# Side-chain swaps in a minibinder against an Archaeoglobi protein-tyrosine-phosphatase

The target was a protein-tyrosine-phosphatase from Archaeoglobi, or possibly one domain of it.

Target sequence: MKRVLFVCIHNTARSVMAEALFNAMAKSWKAESAGVEKAERVDETVKRLLAERGLKAKEKPRTVDEVNLDDFDLIVTVCEESSCVVLPTDKPVTRWHIENPAGKDEGTYRRVLAEIEERVKKLVGELEGGQSSSPL

Starting minibinder, 79 residues: QNLSPKYFISSKWAKRIYKKNGNEEVFEEMKGKDFTGVARWEKENGEIVLVVDITEKGETYTFKIPYSKAPKGFKRLLQ

Modelled complex:
């Protein structure tokens, strides 16, 4: 089974959205997520917005120090253009530049979620042979 | 002068970079603690350096790595 790791700074919003959306769409690949800085809780707005789509957010953030990067076939970083994540890995890394919604209004969270959904749809199609596994 | 965006790095990797670049007394104080690690490329006095800040509870340790000694993942990002 091929595995992708989504990484943002805190693993509370953007990478959590990406993980949940990816696993809802993919049939052969599996996603996980992590951050580079420690955080206590997944963002409550993220949990609610994912639940509106019938999706469950992970219970707890984790850092990349808690995973073995060599276990993944692809790493996707999710950061703003002015702020990046760098990881000590030789694995393929794709970089998504996406606004950080934390501390902003719900409209910002919804725009970010929609953008991540579109990128996840495209990524699943690329990794699994160009046919999305199902509409969600 | 800043040559790059900020690069956020994990606590474990930040500590390892710090140990390799030479303050072992501060490194012993870092064991068992979680840090924020942020790096960026700068140009100082005509030389390219990687500036690394490691922060815990408001206390920041800063060190500079010449380009030739920087980790390859950072060099690639300079293009």
């Amino acid at each position: 089974m091929k595995r992708v790791l989504f990484v943002c700074i805190h693993n509370t919003a953007r990478s959590v959205m990406a993980e949940a959306l990816f696993n809802a769409m993919a049939k052969s690949w599996k996603a996980e997520s992590a951050g580079v800085e420690k955080a206590e809780r997944v963002d409550e707005t993220v949990k609610r917005l994912l639940a509106e789509r019938g999706l469950k957010a992970k219970e707890k953030p984790r850092t990349v120090d808690e995973v073995n990067l060599d276990d993944f076939d692809l790493i996707v970083t999710v950061c703003e253009e002015s702020s990046c994540v760098v990881l000590p890995t030789d694995k393929p890394v794709t970089r998504w530049h996406i606004e950080n919604p934390a501390g902003k209004d719900e409209g910002t969270y919804r725009r970010v979620l929609a953008e991540i959904e579109e990128r996840v749809k495209k990524l699943v199609g690329e990794l699994e042979g160009g046919q999305s596994s199902s509409p969600l | 002068q800043n040559l790059s965006p900020k690069y956020f790095i994990s606590s474990k990797w930040a500590k390892r970079i710090y140990k390799k670049n030479g303050n072992e007394e501060v490194f012993e104080e870092m064991k068992g603690k979680d840090f924020t690690g942020v790096a960026r490329w700068e140009k100082e006095n005509g030389e390219i350096v990687l500036v690394v800040d490691i922060t815990e509870k408001g206390e920041t340790y800063t060190f500079k790595i010449p380009y030739s000694k920087a980790p390859k993942g950072f060099k690639r990002l300079l293009q």

The target site centered on a short strand, Ser83 to Val85, and its flanking loops, including the nonpolar run Val86, Leu87 and Pro88. Around it lay the target's charged Glu37, Lys38, Asp65, Asp90 and Arg95.

Each variant was made from the running best and compared with it, and every swap was in the binder. All structures and outcomes here came from computation, with nothing measured in an assay.

## Tyr7 to Phe and Arg16 to Leu

Tyr7, in the binder's first strand, rested against target Cys84 and Val86, while Arg16, in its first helix, grazed target Pro88. With both swapped, predicted binding was much weaker. The variant could not be placed reliably on the target, and the effects of losing the hydroxyl and the charge could not be separated.

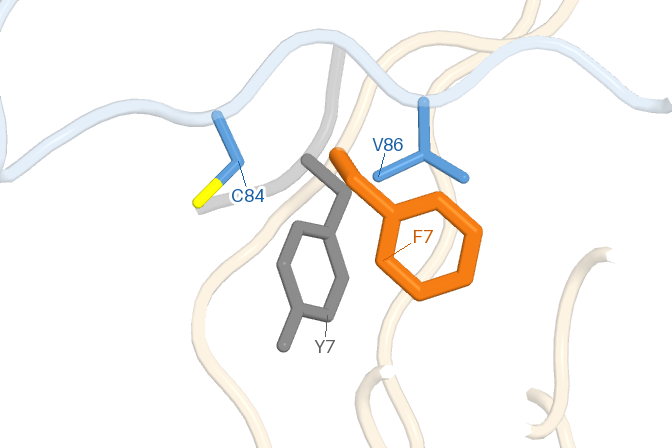
Tyr7 to Phe, with the old side chain in gray, the new one in orange, and target Cys84 and Val86 in blue. These views use one predicted model apiece and draw its polar contacts as dashes; the text follows the consensus of the predictions, so the two can differ.

## Lys12 to Asn and Lys15 to Leu

In the first helix, Lys12 lay against target Asp65 and hydrogen-bonded to it through the backbone, whereas Lys15 had no lasting target contact. This variant came out far behind in the prediction. No dependable binding position emerged. The Asp65 contact may have been disturbed, though neither swap was tested alone.

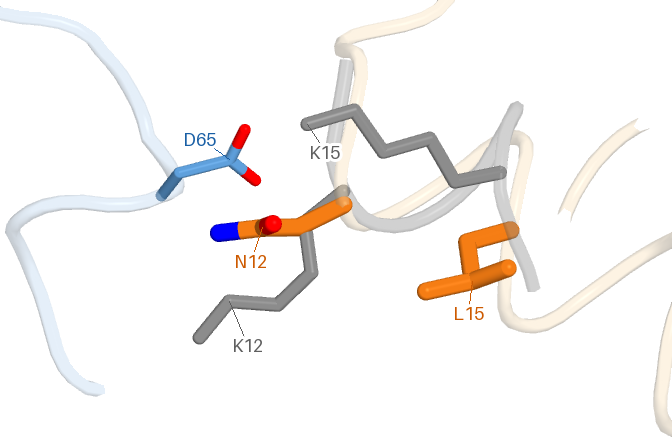
Lys12 to Asn and Lys15 to Leu, overlaid on the earlier design's pose, with target Asp65.

## Lys6 to Ile

Lys6, in the first strand, formed backbone hydrogen bonds with target Ser82 and Cys84. Predicted binding was essentially unchanged with isoleucine, so the starting design stayed. The same bonds persisted, probably because strand pairing uses main-chain atoms that either residue can supply.

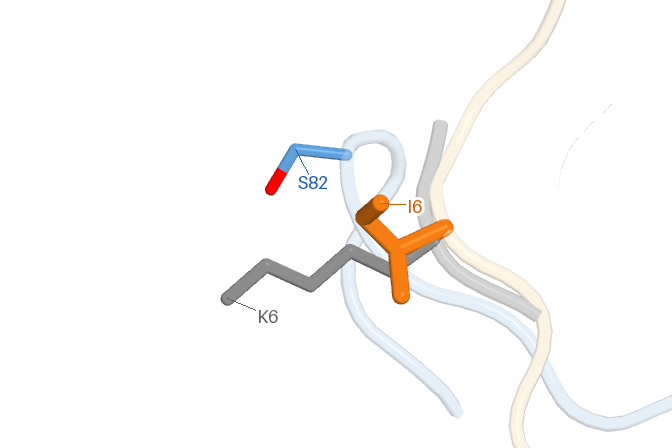
Lys6 to Ile beside target Ser82.

## Lys6 to Met and Leu77 to Glu

Lys6 paired with the target backbone, and Leu77, in the third helix, leaned on target Val86 and Arg95. The double swap was predicted to boost binding, and this variant became the running best.

Met6 kept the pairing, while Glu77 still touched Val86 and added a salt bridge to Arg95. Binder Tyr7 lost its contact with target Cys84. An acid plausibly suited the neighboring arginine better than leucine did, but the gain belonged to the two swaps together.

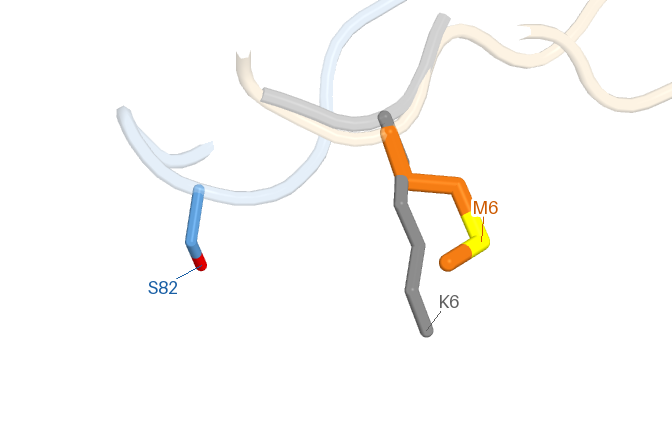
Lys6 to Met beside target Ser82.

## Arg16 to Phe

Arg16 made only glancing contact with target Pro88. The phenylalanine variant was expected to be a much weaker binder. It had no reliable placement, which so small a contact did not explain. Since leucine had also appeared here in an unfavorable variant, the first helix may have needed a polar or charged residue at this position.

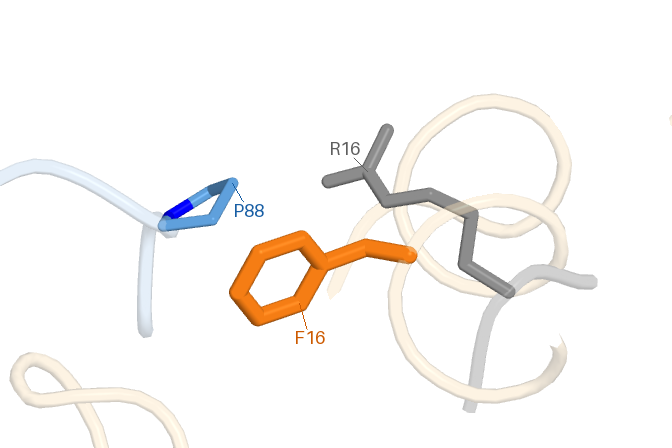
Arg16 to Phe near target Pro88.

## Phe8 to Ile

Phe8, in the first strand, nestled against target Ile9, Glu37 and Ser83, with backbone hydrogen bonds to Cys84 and Val86. The isoleucine variant was predicted to bind more weakly. Ile8 kept those bonds but traded Ser83 for target Val36, and the binder's own Ile9 lost its packing against target Val86. A short, branched side chain probably filled this space less well than a ring.

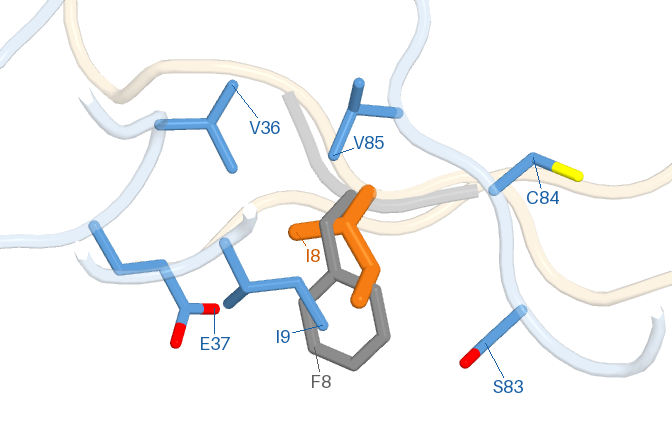
Phe8 to Ile among target Ile9, Val36, Glu37 and Ser83.

## Gly73 to Gln

Gly73, in the third helix, only brushed target Val86. With glutamine there, the design was predicted to bind more tightly and became the running best. The new side chain reached target Pro88, likely adding contact surface that glycine could not provide.

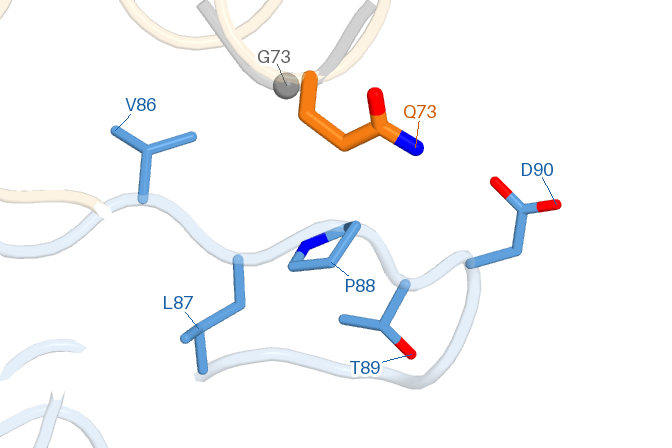
Gly73 to Gln beside the target loop from Val86 to Asp90.

## Ser10 to Met

Ser10, in the loop before the first helix, hydrogen-bonded to target Asp65. Methionine was predicted to diminish binding sharply. The modelled complex was too uncertain to interpret, but methionine has no hydroxyl to offer a carboxylate, and its bulk may also have crowded the site.

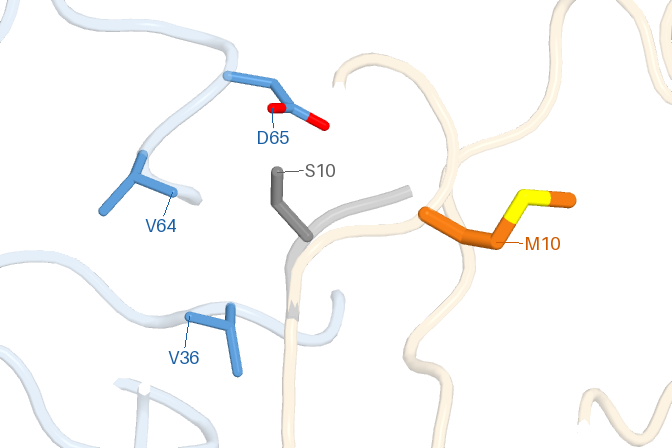
Ser10 to Met, overlaid on the earlier design's pose, with target Val36, Val64 and Asp65.

## Pro5 to Val and Gln73 to Thr

Pro5, just before the first strand, touched target Ser82, and Gln73 lay on target Pro88. The variant came out behind in the prediction. Val5 still met Ser82, but Thr73 merely skimmed target Val86, Leu87 and Thr89. Threonine's shorter reach or the loss of proline's rigidity could have been responsible.

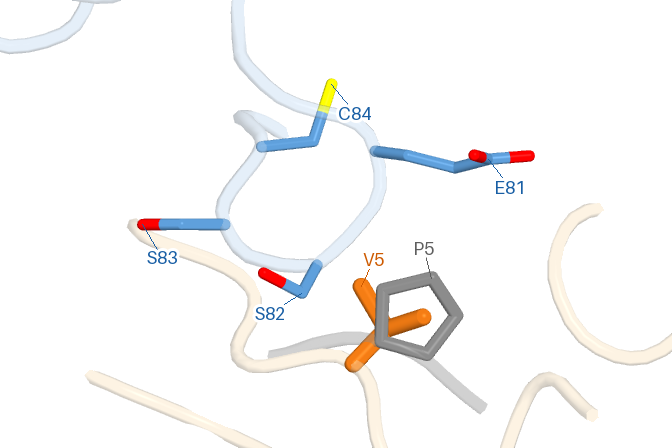
Pro5 to Val beside target Glu81, Ser82, Ser83 and Cys84.

## Phe8 to Ile and Asp34 to Gln

In the running best, Phe8 pressed on target Ile9 and Glu37, and the loop residue Asp34 formed a salt bridge with target Lys38. Predicted binding was weaker after these swaps. Ile8 again picked up target Val36, while neutral Gln34 touched Lys38 without the charge pairing. Isoleucine had already been unfavorable alone, so glutamine's share was unclear.

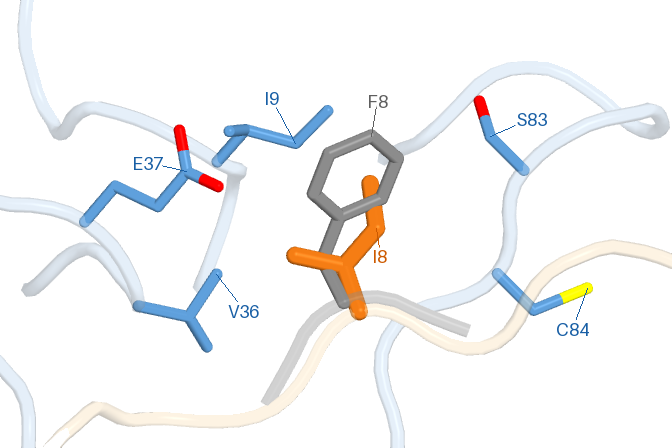
Phe8 to Ile with target Ile9, Val36, Glu37, Ser83 and Cys84.

## Ile9 to Met

The binder's Ile9, in the loop after the first strand, lightly touched target Val36 and Val86. Methionine left the design far behind in the prediction. Met9 made the same faint contacts, so these did not explain the drop. Isoleucine's branching may have helped to shape the loop.

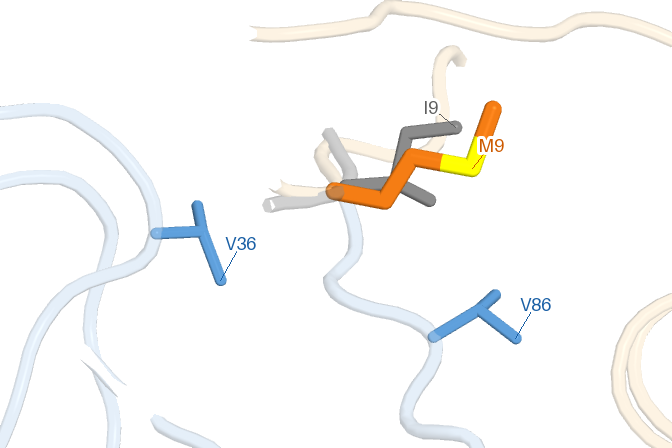
Binder Ile9 to Met near target Val36 and Val86.

## Phe8 to Ile, Phe74 to Tyr and Arg76 to Met

Phe8 sat against target Ile9 and Glu37. In the third helix, Phe74 contacted target Val86, while Arg76 hydrogen-bonded to the backbone of target Thr89 and formed a salt bridge with Asp90. The triple variant was expected to be a far weaker binder.

Tyr74 still met Val86, but Ile8 lost its backbone bond to that residue, Met76 made no lasting contact, and binder Thr36 came off target Glu37. Several losses probably added up.

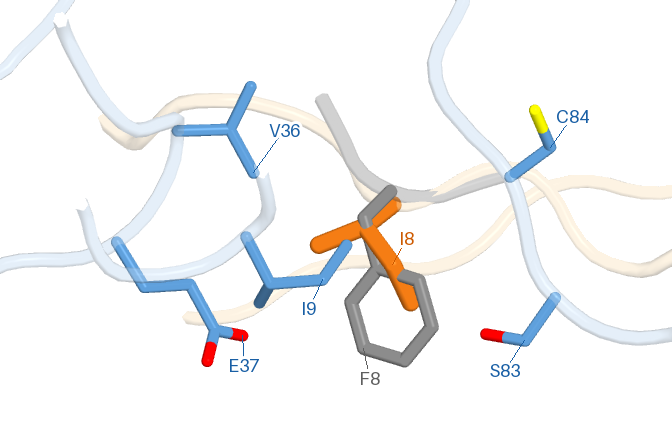
Phe8 to Ile amid target Ile9, Val36, Glu37, Ser83 and Cys84.

## Asp34 to Gly

Asp34 lay against target Lys38 and paired with its charge. Glycine alone was predicted to diminish binding. It held no steady contact with the target, suggesting that the salt bridge was useful, although a more flexible loop may also have mattered.

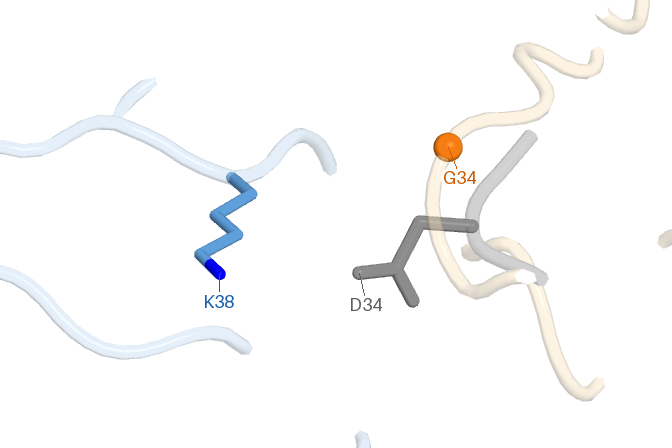
Asp34 to Gly beside target Lys38.

## Met6 to Lys and Tyr7 to Phe

Met6 paired with the backbone of target Ser82 and Cys84, and Tyr7 rested on target Val86. This variant was predicted to bind more weakly. Lys6 kept the pairing and Phe7 touched both Cys84 and Val86, so the contacts offered no clear reason.

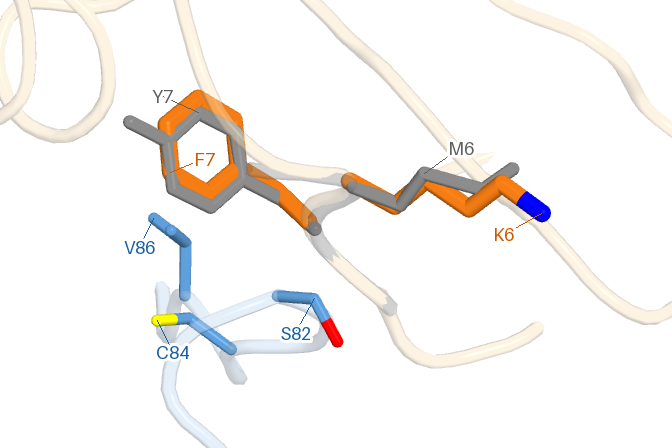
Met6 to Lys and Tyr7 to Phe with target Ser82, Cys84 and Val86.

## Met6 to Lys, Phe8 to Arg and Thr36 to Ser

Met6 bonded to target Ser82 and Cys84, Phe8 touched target Ile9 and Glu37, and Thr36, in the second strand, also met Glu37. Together the swaps gave weaker predicted binding.

Arg8 gained a salt bridge to Glu37, but Lys6 lost the Ser82 bond and Ser36 hardly reached Glu37. The new charge pair apparently did not make up for the lost packing and backbone pairing.

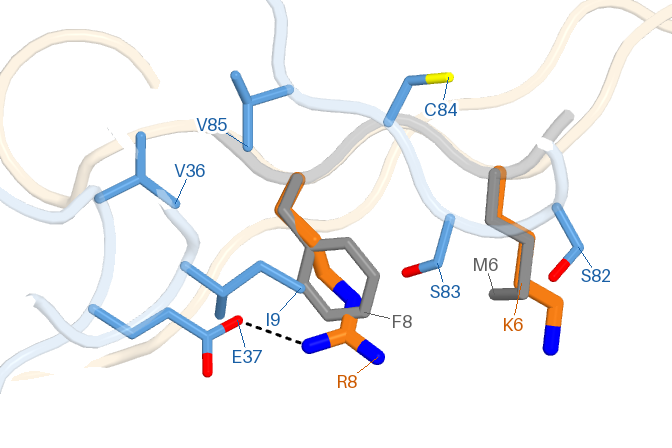
Phe8 to Arg and Met6 to Lys with target Ile9, Val36, Glu37 and Ser82 through Val85.

## Lys15 to Leu, Gly37 to Ala and Phe63 to Leu

Lys15 in the first helix, Gly37 in the second strand and Phe63 in the fourth strand all lacked steady target contacts. The variant came out ahead in the prediction and became the running best.

Ala37 just brushed target Glu37 and neither leucine engaged the target, so the contacts explained little. The swaps may have steadied the binder's fold, but none could be credited individually.

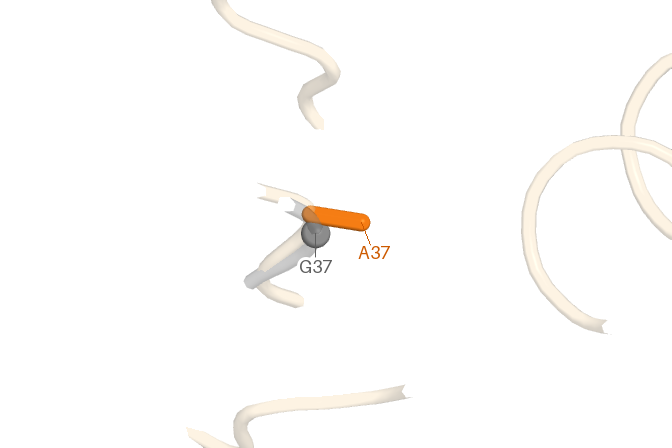
Binder Gly37 to Ala, with no target residue close enough to be drawn.

## The final design

That last variant was the best overall and was expected to be a much stronger binder than the start. It carried Lys6 to Met, Lys15 to Leu, Gly37 to Ala, Phe63 to Leu, Gly73 to Gln and Leu77 to Glu.

Final sequence: QNLSPMYFISSKWALRIYKKNGNEEVFEEMKGKDFTAVARWEKENGEIVLVVDITEKGETYTLKIPYSKAPKQFKRELQ

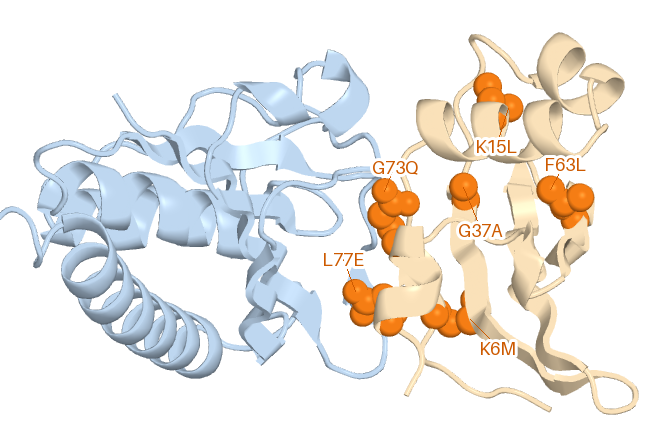
The final complex, with the target in pale blue, the binder in pale orange, and side chains that differ from the start as orange spheres.

## What this target wants from a binder

The predictions favored a binder strand whose positions 6 and 8 paired with the backbone of target Ser82, Cys84 and Val86. Position 6 could pair with several side chains in place, while position 8 did best as phenylalanine. Binder Tyr7, Ile9, Trp13 and Phe74 supplied aromatic and nonpolar surface around target Val86, and a glutamine at binder position 73 was long enough to reach target Pro88.

Around that center, the favored design matched the target's polar groups. Binder Ser10 and the Lys12 backbone bonded to target Asp65, and binder Arg76 to the backbone of target Thr89. The binder's Asp34, Lys72 and Glu77 paired with the target's Lys38, Asp90 and Arg95, respectively.

Among single swaps, the predictions most strongly disfavored methionine at binder position 9 or 10 and phenylalanine in place of Arg16. They also argued against giving up the Phe8 ring or the Asp34 charge, and against assuming that a residue with little target contact is free to change.